# A nanobody against a Paenibacillus peptidase S12 Pab87-related protein

The starting design is a nanobody that meets its target with all three CDRs and part of its framework. The target is a Paenibacillus protein containing a peptidase S12 Pab87-related C-terminal domain, and the sequence used may be just one domain of it.

Starting nanobody: QVQLVESGGGLVQAGGSLRLSCGASGTTSDFNVMGWYRQASGKQRELVASIFKGGTADYADSVKGRFTISRDNAKNTVYLQMNSLKPEDTAVYYCKAFSINPPNAGFYWGQGTQVTVSS

Target: MGQKKEAAVTSEPVTNSKTPSDEKESIVPMSASLLDLAGTYVHAGYGEMIVELVDGGLRAGYNSMLFPLTHQNANQFELHVTEFDIKTKATFLTDSNGSVDRLSVILLLEPGAKEIEFVRITSGSK

Here is the predicted structure of the unmutated complex.
């Protein structure tokens, strides 16, 4: 079974990086950084997307479905709909202070479909 | 309530053709992806072909050039045209669909239809 859409084949492992803070490339390394992405992201029409760190990897929960998230580059992840072997873009976005506050997903799955933006709910955020 | 119903399976000689159909019964849902899986006796289920709502299709390497998937969005129906059939295409073929849209977000399966290709 092969995907026919050229996803950038996972060529960049990032979990092994000892990332100095002065590097210019935005990479989301290590489990601690992944934990910062976990949380509940909401959209008025589509509802909740709950991001969790499980067994060293992120997954997104949406309407009782679970989608693995695989880091690609910087703040970009690949969301995998395993049933159809479909991979789509998911991007964590930051506010002006650098805090993750949104998750953008090509939720309709079709190449070229619009991105849907979920807004993070933060109980302790000021 | 959405149910997927396959039809068009049967017995055919090698080199022959069959056309499978799968329609939704009950309330129509807007499916983002529809497709076909097959499971041969004693084997794992495998994805055969899938098609997005906009018409982009994908195929397993084993069926490229022989099978064509299409869909009629107005009827919420997906078709699989199977040409140049081989004995190794013998399997139960399952229709599957996916909707991202609440409240009916989720995966839907059909009951399966048997395709038997004799040598």
């Amino acid at each position: 079974m092969g995907q026919k859409k050229e996803a950038a084949v996972t060529s960049e492992p990032v979990t092994n990086s000892k990332t100095p803070s002065d590097e210019k490339e935005s990479i989301v390394p290590m489990s601690a950084s992944l934990l910062d992405l976990a949380g509940t992201y909401v959209h008025a029409g589509y509802g909740e997307m709950i991001v969790e760190l499980v067994d060293g990897g992120l997954r997104a929960g949406y309407n009782s479905m679970l989608f693995p998230l695989t880091h690609q580059n910087a703040n970009q992840f690949e969301l995998h709909v395993t049933e159809f072997d479909i991979k789509t873009k998911a991007t964590f976005l930051t506010d002006s202070n650098g805090s993750v506050d949104r998750l953008s997903v090509i939720l309709l799955l079709e190449p070229g479909a619009k991105e849907i933006e979920f807004v993070r709910i933060t109980s302790g955020s000021k | 309530q959405v149910q997927l119903v396959e039809s068009g399976g049967g017995l055919v000689q090698a080199g022959g053709s069959l056309r499978l159909s799968c329609g939704a019964s009950g309330t129509t849902s807007d499916f983002n992806v529809m497709g076909w899986y097959r499971q041969a006796s004693g084997k794992q289920r495998e994805l055969v072909a899938s098609i997005f709502k906009g018409g982009t299709a994908d195929y397993a390497d084993s069926v490229k050039g022989r099978f064509t998937i299409s869909r009629d969005n107005a009827k919420n129906t997906v078709y699989l045209q199977m040409n140049s059939l081989k004995p190794e295409d013998t399997a139960v073929y399952y229709c599957k669909a996916f909707s991202i849209n609440p409240p009916n977000a989720g995966f839907y399966w059909g009951q399966g239809t048997q395709v038997t290709v004799s040598s």

Numbering runs sequentially along each chain, with no antibody scheme. The nanobody gathers V33, L47, S50, K96, F98 and F107 around F84, on a target strand, while K96 also forms a salt bridge with target E83. In CDR2, F52 lies against target I86 and the L109–P111 loop. CDR3 extends across target Y46, Y62, N63 and M65.

Every structure and binding outcome here comes from computation, with no experimental measurement behind it. Each step makes swaps in the nanobody and is compared with the reference, the best design so far.

## Step 1: M34Q, T56H, P102Y, A105H

These swaps are predicted to leave binding about the same, so the reference stands. H56 meets target E110 and P111, and H105 hydrogen-bonds to the backbone of target N63. However, Y102 gives up the proline's contact with target Y46, and I100 loses its backbone bond to target Y62. The gains and losses may cancel.

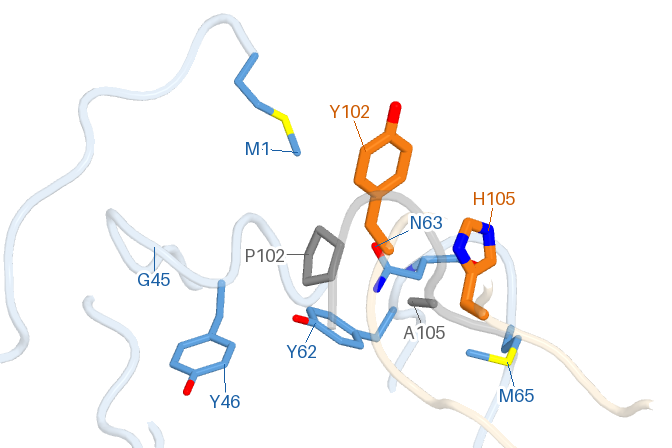
A105H and P102Y near target Y46, Y62, N63 and M65, with old side chains gray, new ones orange and target residues blue. The close-ups each come from a single predicted structure, whose polar contacts are dashed; some don't hold up in repeat predictions, and the text doesn't count them.

## Step 2: F31L, K53I, G54D, D58N

Predicted binding hardly moves with this set, and it is dropped. D54 rests against target E110 in place of the glycine's backbone hydrogen bond. Nanobody positions 31, 53 and 58 have little or no contact before or after, which probably explains the indifference.

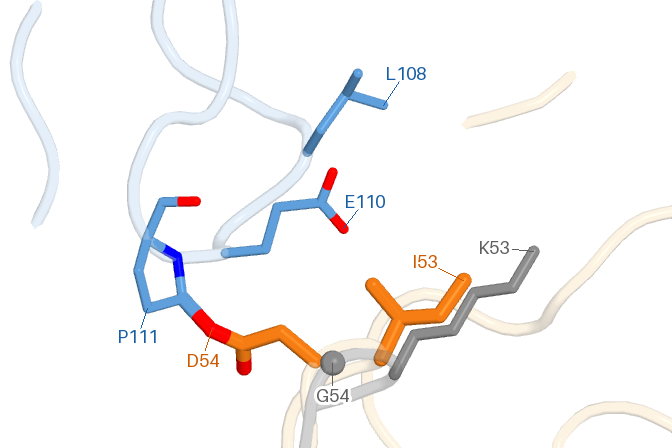
G54D and K53I beside target L108, E110 and P111.

## Step 3: D58R, G106L

This pair is predicted to boost binding and enters the reference. In CDR2, R58 just reaches target D85 and I86, where the aspartate made no steady contact. A positive charge plausibly suits that acidic neighbor better. L106 loses the glycine's faint contact with target M65, and framework Y37 shifts its hydrogen bond from the backbone of target E83 to that of F84. Neither swap can be credited alone.

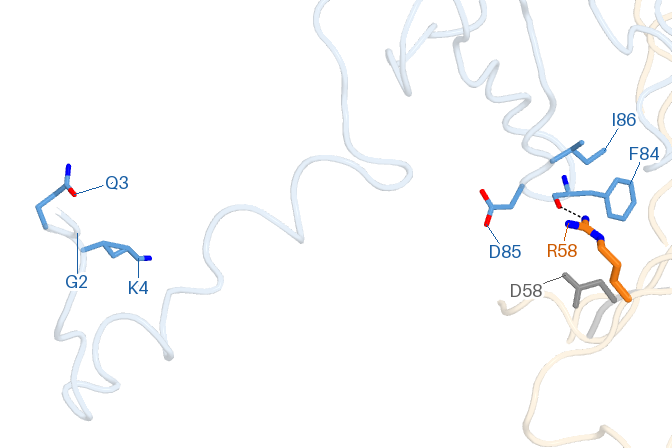
D58R with target F84, D85 and I86.

## Step 4: F52H, G55T

Together these CDR2 swaps are predicted to diminish binding sharply, and neither is kept. H52 finds a hydrogen bond to the backbone of target L109 but loses P111. Nanobody positions 54 to 56 also lose their hydrogen bonds to target E110. A smaller, more polar ring and a branched residue replacing glycine may seat CDR2 poorly against this loop.

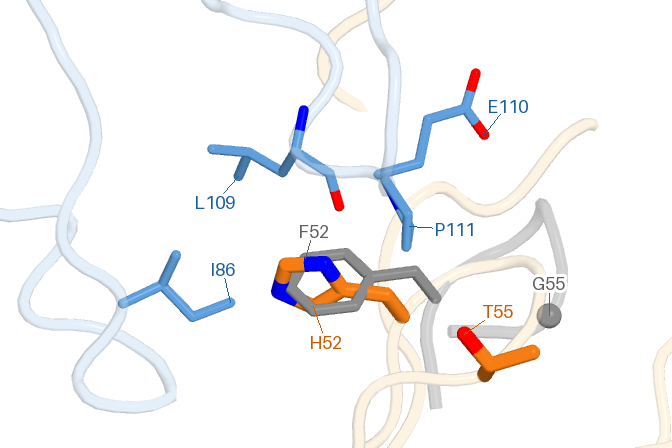
F52H and G55T alongside target I86, L109, E110 and P111.

## Step 5: S50V, K96Q

A large loss of binding is predicted for this pair, so the reference holds. Both positions still touch target F84, but Q96 offers target E83 a neutral hydrogen bond where lysine made a salt bridge. An uncharged polar amide may be a poor neighbor for the F84 ring. Nanobody G55 and T56 also let go of target E110, so the cause could lie in either region.

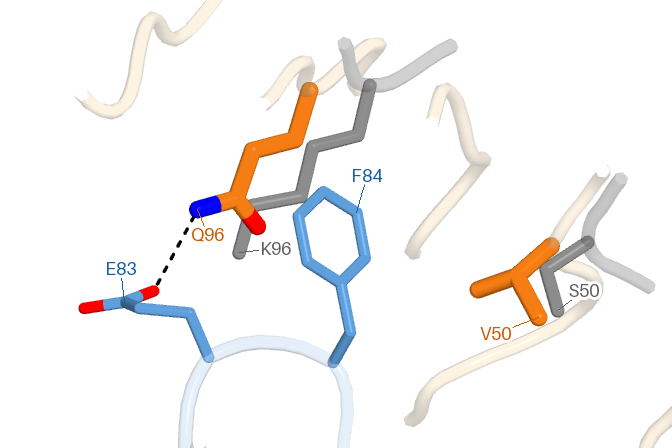
K96Q and S50V next to target E83 and F84.

## Step 6: F52L, G54R, T56S, N104L

The combination is predicted to diminish binding greatly and is discarded. F52 spans target I86 and L109–P111, whereas leucine reaches only E110. S56 loses the threonine's hydrogen bonds to that glutamate, although R54 keeps a backbone bond to it. L104 stays peripheral. Losing the broad aromatic face is a likely contributor.

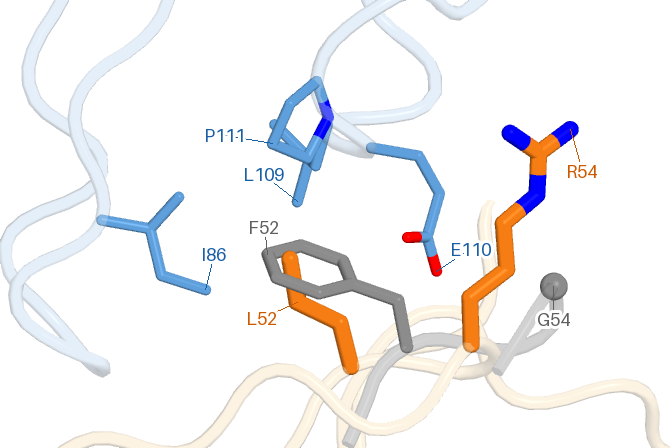
F52L and G54R by target I86, L109, E110 and P111.

## Step 7: F98M, L106G

These CDR3 swaps are predicted to boost binding, and both carry forward. M98 retains target M65, V81, F84 and L109, gives up E83 and reaches F67. A flexible methionine may follow this hydrophobic surface better than a rigid ring. Nanobody position 106 returns to its original glycine, and R58 gains a hydrogen bond to the backbone of target D85; either could also help.

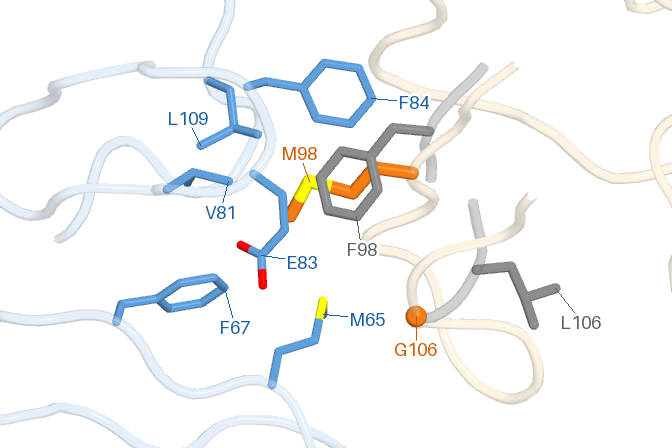
F98M and L106G with target M65, F67, V81, F84 and L109.

## Step 8: V33T, F52N, G54N, I100E

Predicted binding falls steeply with these swaps, leaving the reference unchanged. The complex cannot be modelled reliably, so there are no new contacts to read. In the reference, V33, F52 and I100 cover target F84, I86, L107 and L109 between them. Making all three polar or charged probably removes much of the hydrophobic fit.

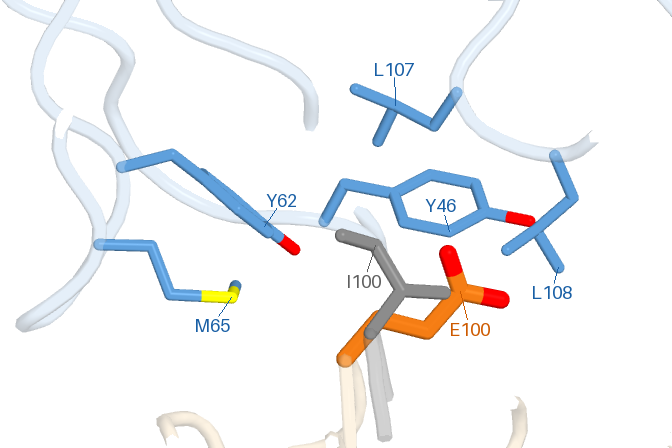
I100E with target Y46, Y62, M65, L107 and L108.

## Step 9: V33S, F52L, I100N, N101V

This set is predicted to diminish binding and is left behind. S33 keeps target F84 but loses I86, while L52 keeps I86 but loses the target's L109–P111 loop. N100 preserves the isoleucine's contacts and adds a hydrogen bond to the backbone of target L107, and V101 remains marginal. New polar contacts apparently cannot repay the lost nonpolar coverage.

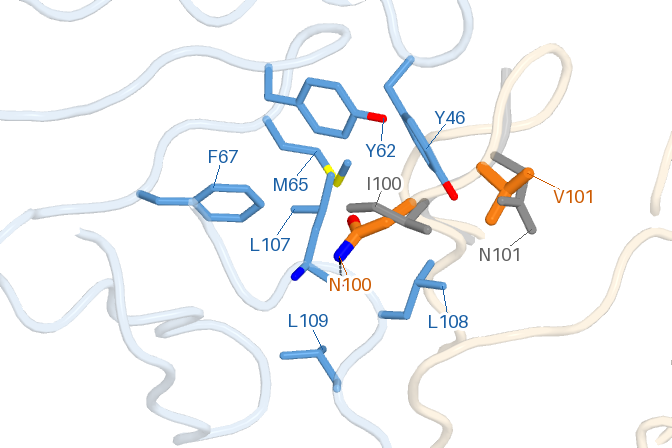
I100N and N101V near target Y46, Y62, L107 and L108.

## Step 10: G54S, K96I, A97Y, I100V

The four swaps are predicted to boost binding, giving a new reference. By now K96 lies against target E83 and F84 without its earlier salt bridge. Isoleucine keeps both contacts, perhaps sparing the cost of partly burying a charge. V100 retains target L107 and the backbone bond to Y62, though it no longer leans on that tyrosine. S54 loses the backbone bond to target E110, and Y97 only grazes target F84. The contacts alone do not explain the gain.

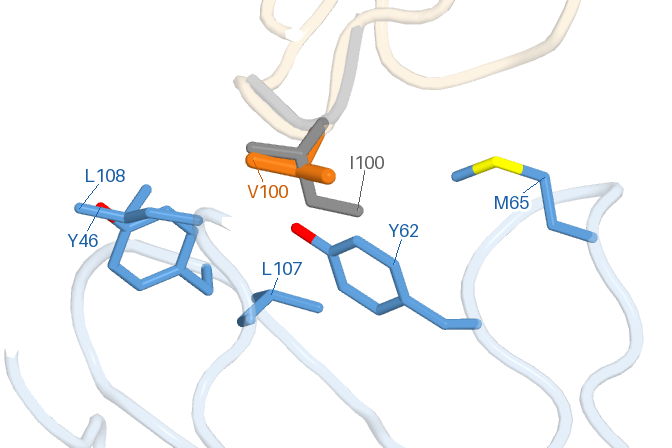
I100V among target Y46, Y62, M65, L107 and L108.

## Step 11: M34W, V100I, P102L, F107Y

Binding is predicted to diminish with these swaps, so none is kept. I100 adds target Y46 and L108, L102 holds Y46, and the Y107 hydroxyl offers a hydrogen bond to target E83. W34 stays at the margin, while nanobody V33 loses target I86. The mostly richer contacts give no clear reason for the decline.

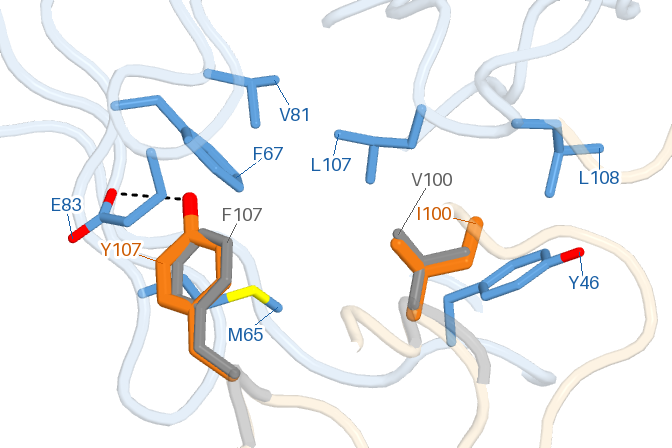
F107Y and V100I with target Y46, M65, V81, E83, L107 and L108.

## Step 12: S99G, P102R, A105Y, F107V

These CDR3 swaps are predicted to diminish binding severely, and the reference stays. F107 covers target M65, V81, E83 and F84, but valine reaches only E83. R102 leaves target Y46, although Y105 adds target Y62. Uncovering hydrophobic surface probably matters, and G99 may also loosen the nanobody's loop.

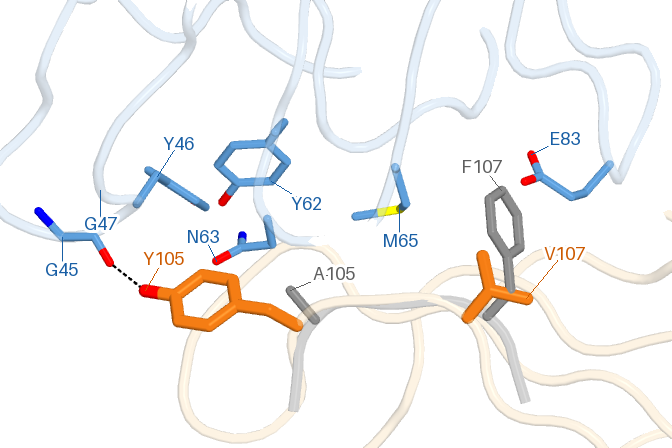
F107V and A105Y beside target Y62, N63, M65 and E83.

## Step 13: N32M, V33W

Weaker binding is predicted for this CDR1 pair, which is dropped. M32 settles against target L108, and W33 adds target L109 to the valine's contacts. Meanwhile nanobody F52 loses target I86 and P111, suggesting that the bulky indole crowds its neighbor off the surface.

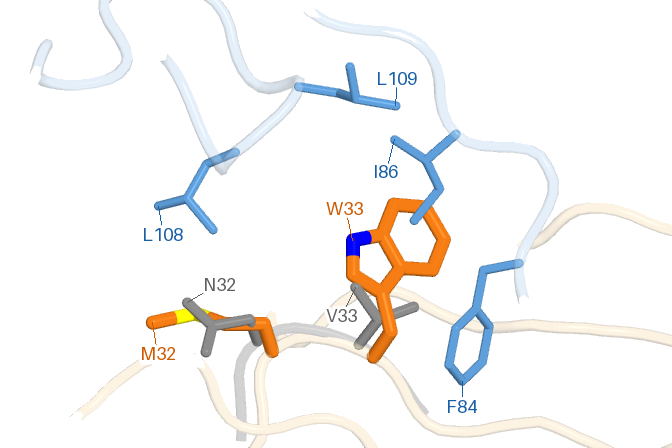
V33W and N32M against target F84, I86, L108 and L109.

## Step 14: N32R, I96L

The pair leaves predicted binding essentially level, and the reference is retained. R32 lies along target L108 and hydrogen-bonds to its backbone. L96 keeps target F84 but loses E83, and nanobody F52 slips off target P111. It looks like an even trade.

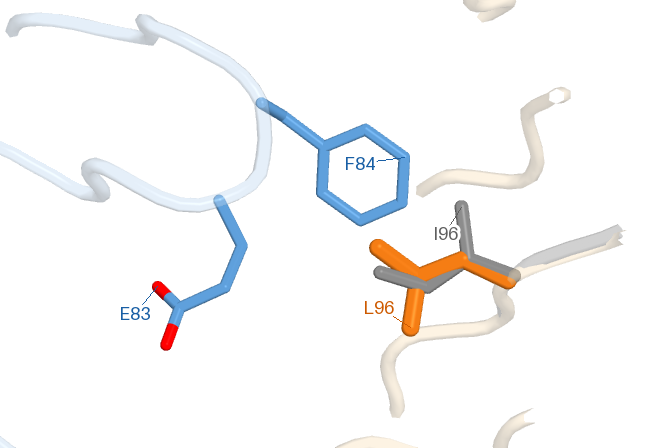
I96L next to target E83 and F84.

## Step 15: N32I, S50P, I96R, F107R

This combination is predicted to diminish binding heavily and is not adopted. R107 makes a salt bridge with target E83 and a hydrogen bond to the S64 backbone, but abandons V81 and F84. R96 and P50 keep their predecessors' contacts, and I32 gains target L108 and L109. Neighboring arginines may be costly to bury here, and proline could disturb the nanobody strand leading into CDR2.

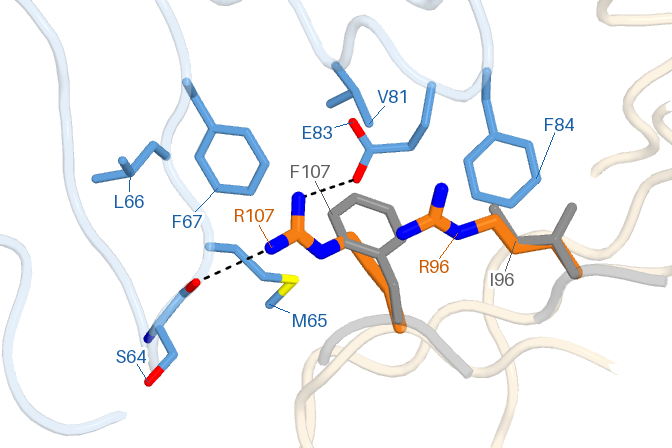
F107R and I96R near target S64, M65, V81, E83 and F84.

## Step 16: R58K, I96V, A105P, G106L

Here the predicted loss of binding is large, so the reference remains. K58 keeps the charge but not the arginine's hydrogen bonds to the backbone of target F84 and D85, which suggests that the guanidinium group matters. V96 loses target E83, and P105 draws back from target N63. L106 picks up target N63 and M65, yet nanobody M98 and F107 lose target F67 and V81 respectively, as though CDR3 has shifted.

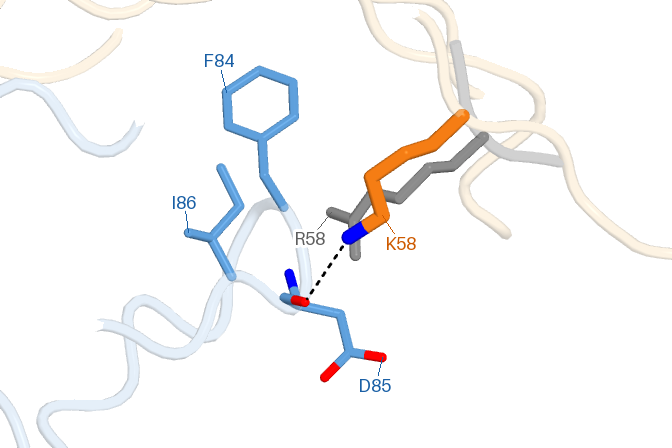
R58K by target F84, D85 and I86.

## Step 17: M98F, V100I

Restoring these two starting residues is predicted to diminish binding, so M98 and V100 stay. F98 misses target F67 and V81, although nanobody F107 now reaches F67 and I100 again leans on target Y62. The result agrees with methionine fitting this patch better, but the two swaps cannot be separated.

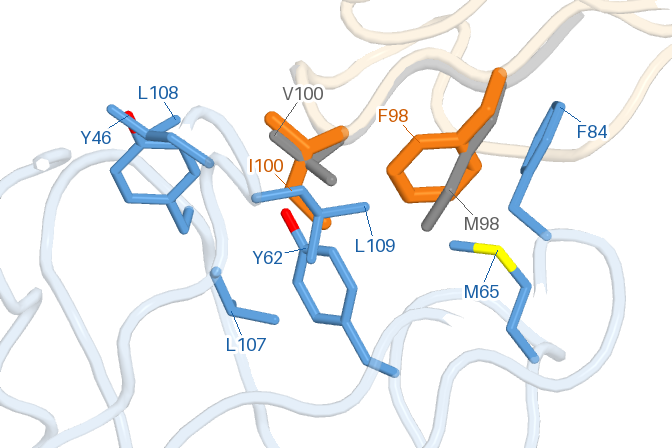
M98F and V100I with target Y62, M65, F84, L107 and L109.

## Step 18: N32K, I96L, V100S, G106Y

These swaps are predicted to diminish binding strongly and are discarded. S100 loses both target L107 and the backbone bond to Y62, while Y106 finds no steady partner. Nanobody M98 and A105 also lose target F67 and N63 respectively, so much of CDR3 seems unseated. L96 keeps only target F84, and K32 reaches target E110, apparently without compensating.

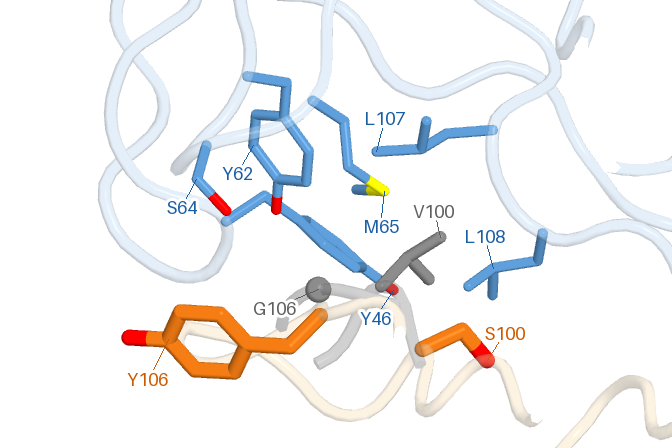
V100S and G106Y near target Y62, M65, L107 and L108.

## The resulting design and what the target wants

The best design is the reference from step 10, carrying G54S, D58R, K96I, A97Y, F98M and I100V. It is predicted to bind far better than the start, and its interface is modelled with confidence.

Final nanobody: QVQLVESGGGLVQAGGSLRLSCGASGTTSDFNVMGWYRQASGKQRELVASIFKSGTARYADSVKGRFTISRDNAKNTVYLQMNSLKPEDTAVYYCIYMSVNPPNAGFYWGQGTQVTVSS

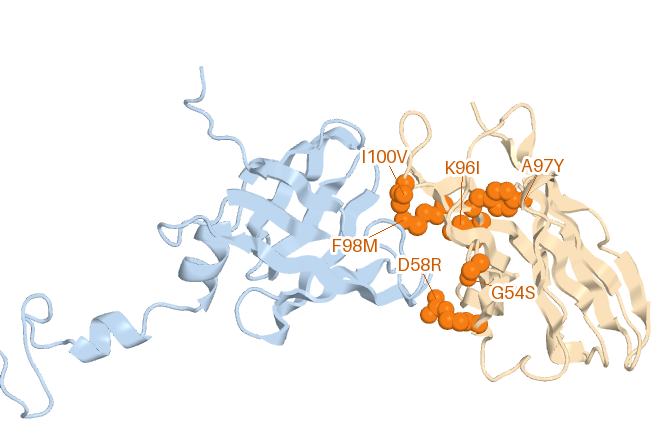
The whole final complex, with the target pale blue, the nanobody pale orange and side chains that differ from the start as orange spheres.

The predictions favor a largely hydrophobic enclosure for target F84, built from nanobody V33, L47, S50, I96, M98 and F107. Within it, they prefer a compact nonpolar residue at 33, isoleucine or leucine at 96, a flexible methionine at 98 reaching target F67, and phenylalanine at 107 covering target M65 and V81.

Around that center, they favor phenylalanine at nanobody position 52, bridging target I86 and the L109–P111 loop, and valine at 100 against target L107. Nanobody P102 and A105 rest on target Y46 and N63. The hydrogen bonds involve backbone: nanobody Y37 and R58 bind the target's E83–D85 main chain, and the V100 backbone binds target Y62.

The predictions disfavor designs that shrink F52 or F107, crowd position 33, make the nonpolar anchors polar, or trade R58 for lysine. Because swaps always come in groups, each preference is an inference. The recurring pattern is that an extra hydrogen bond or salt bridge does not improve predicted binding when hydrophobic fit is lost along the way.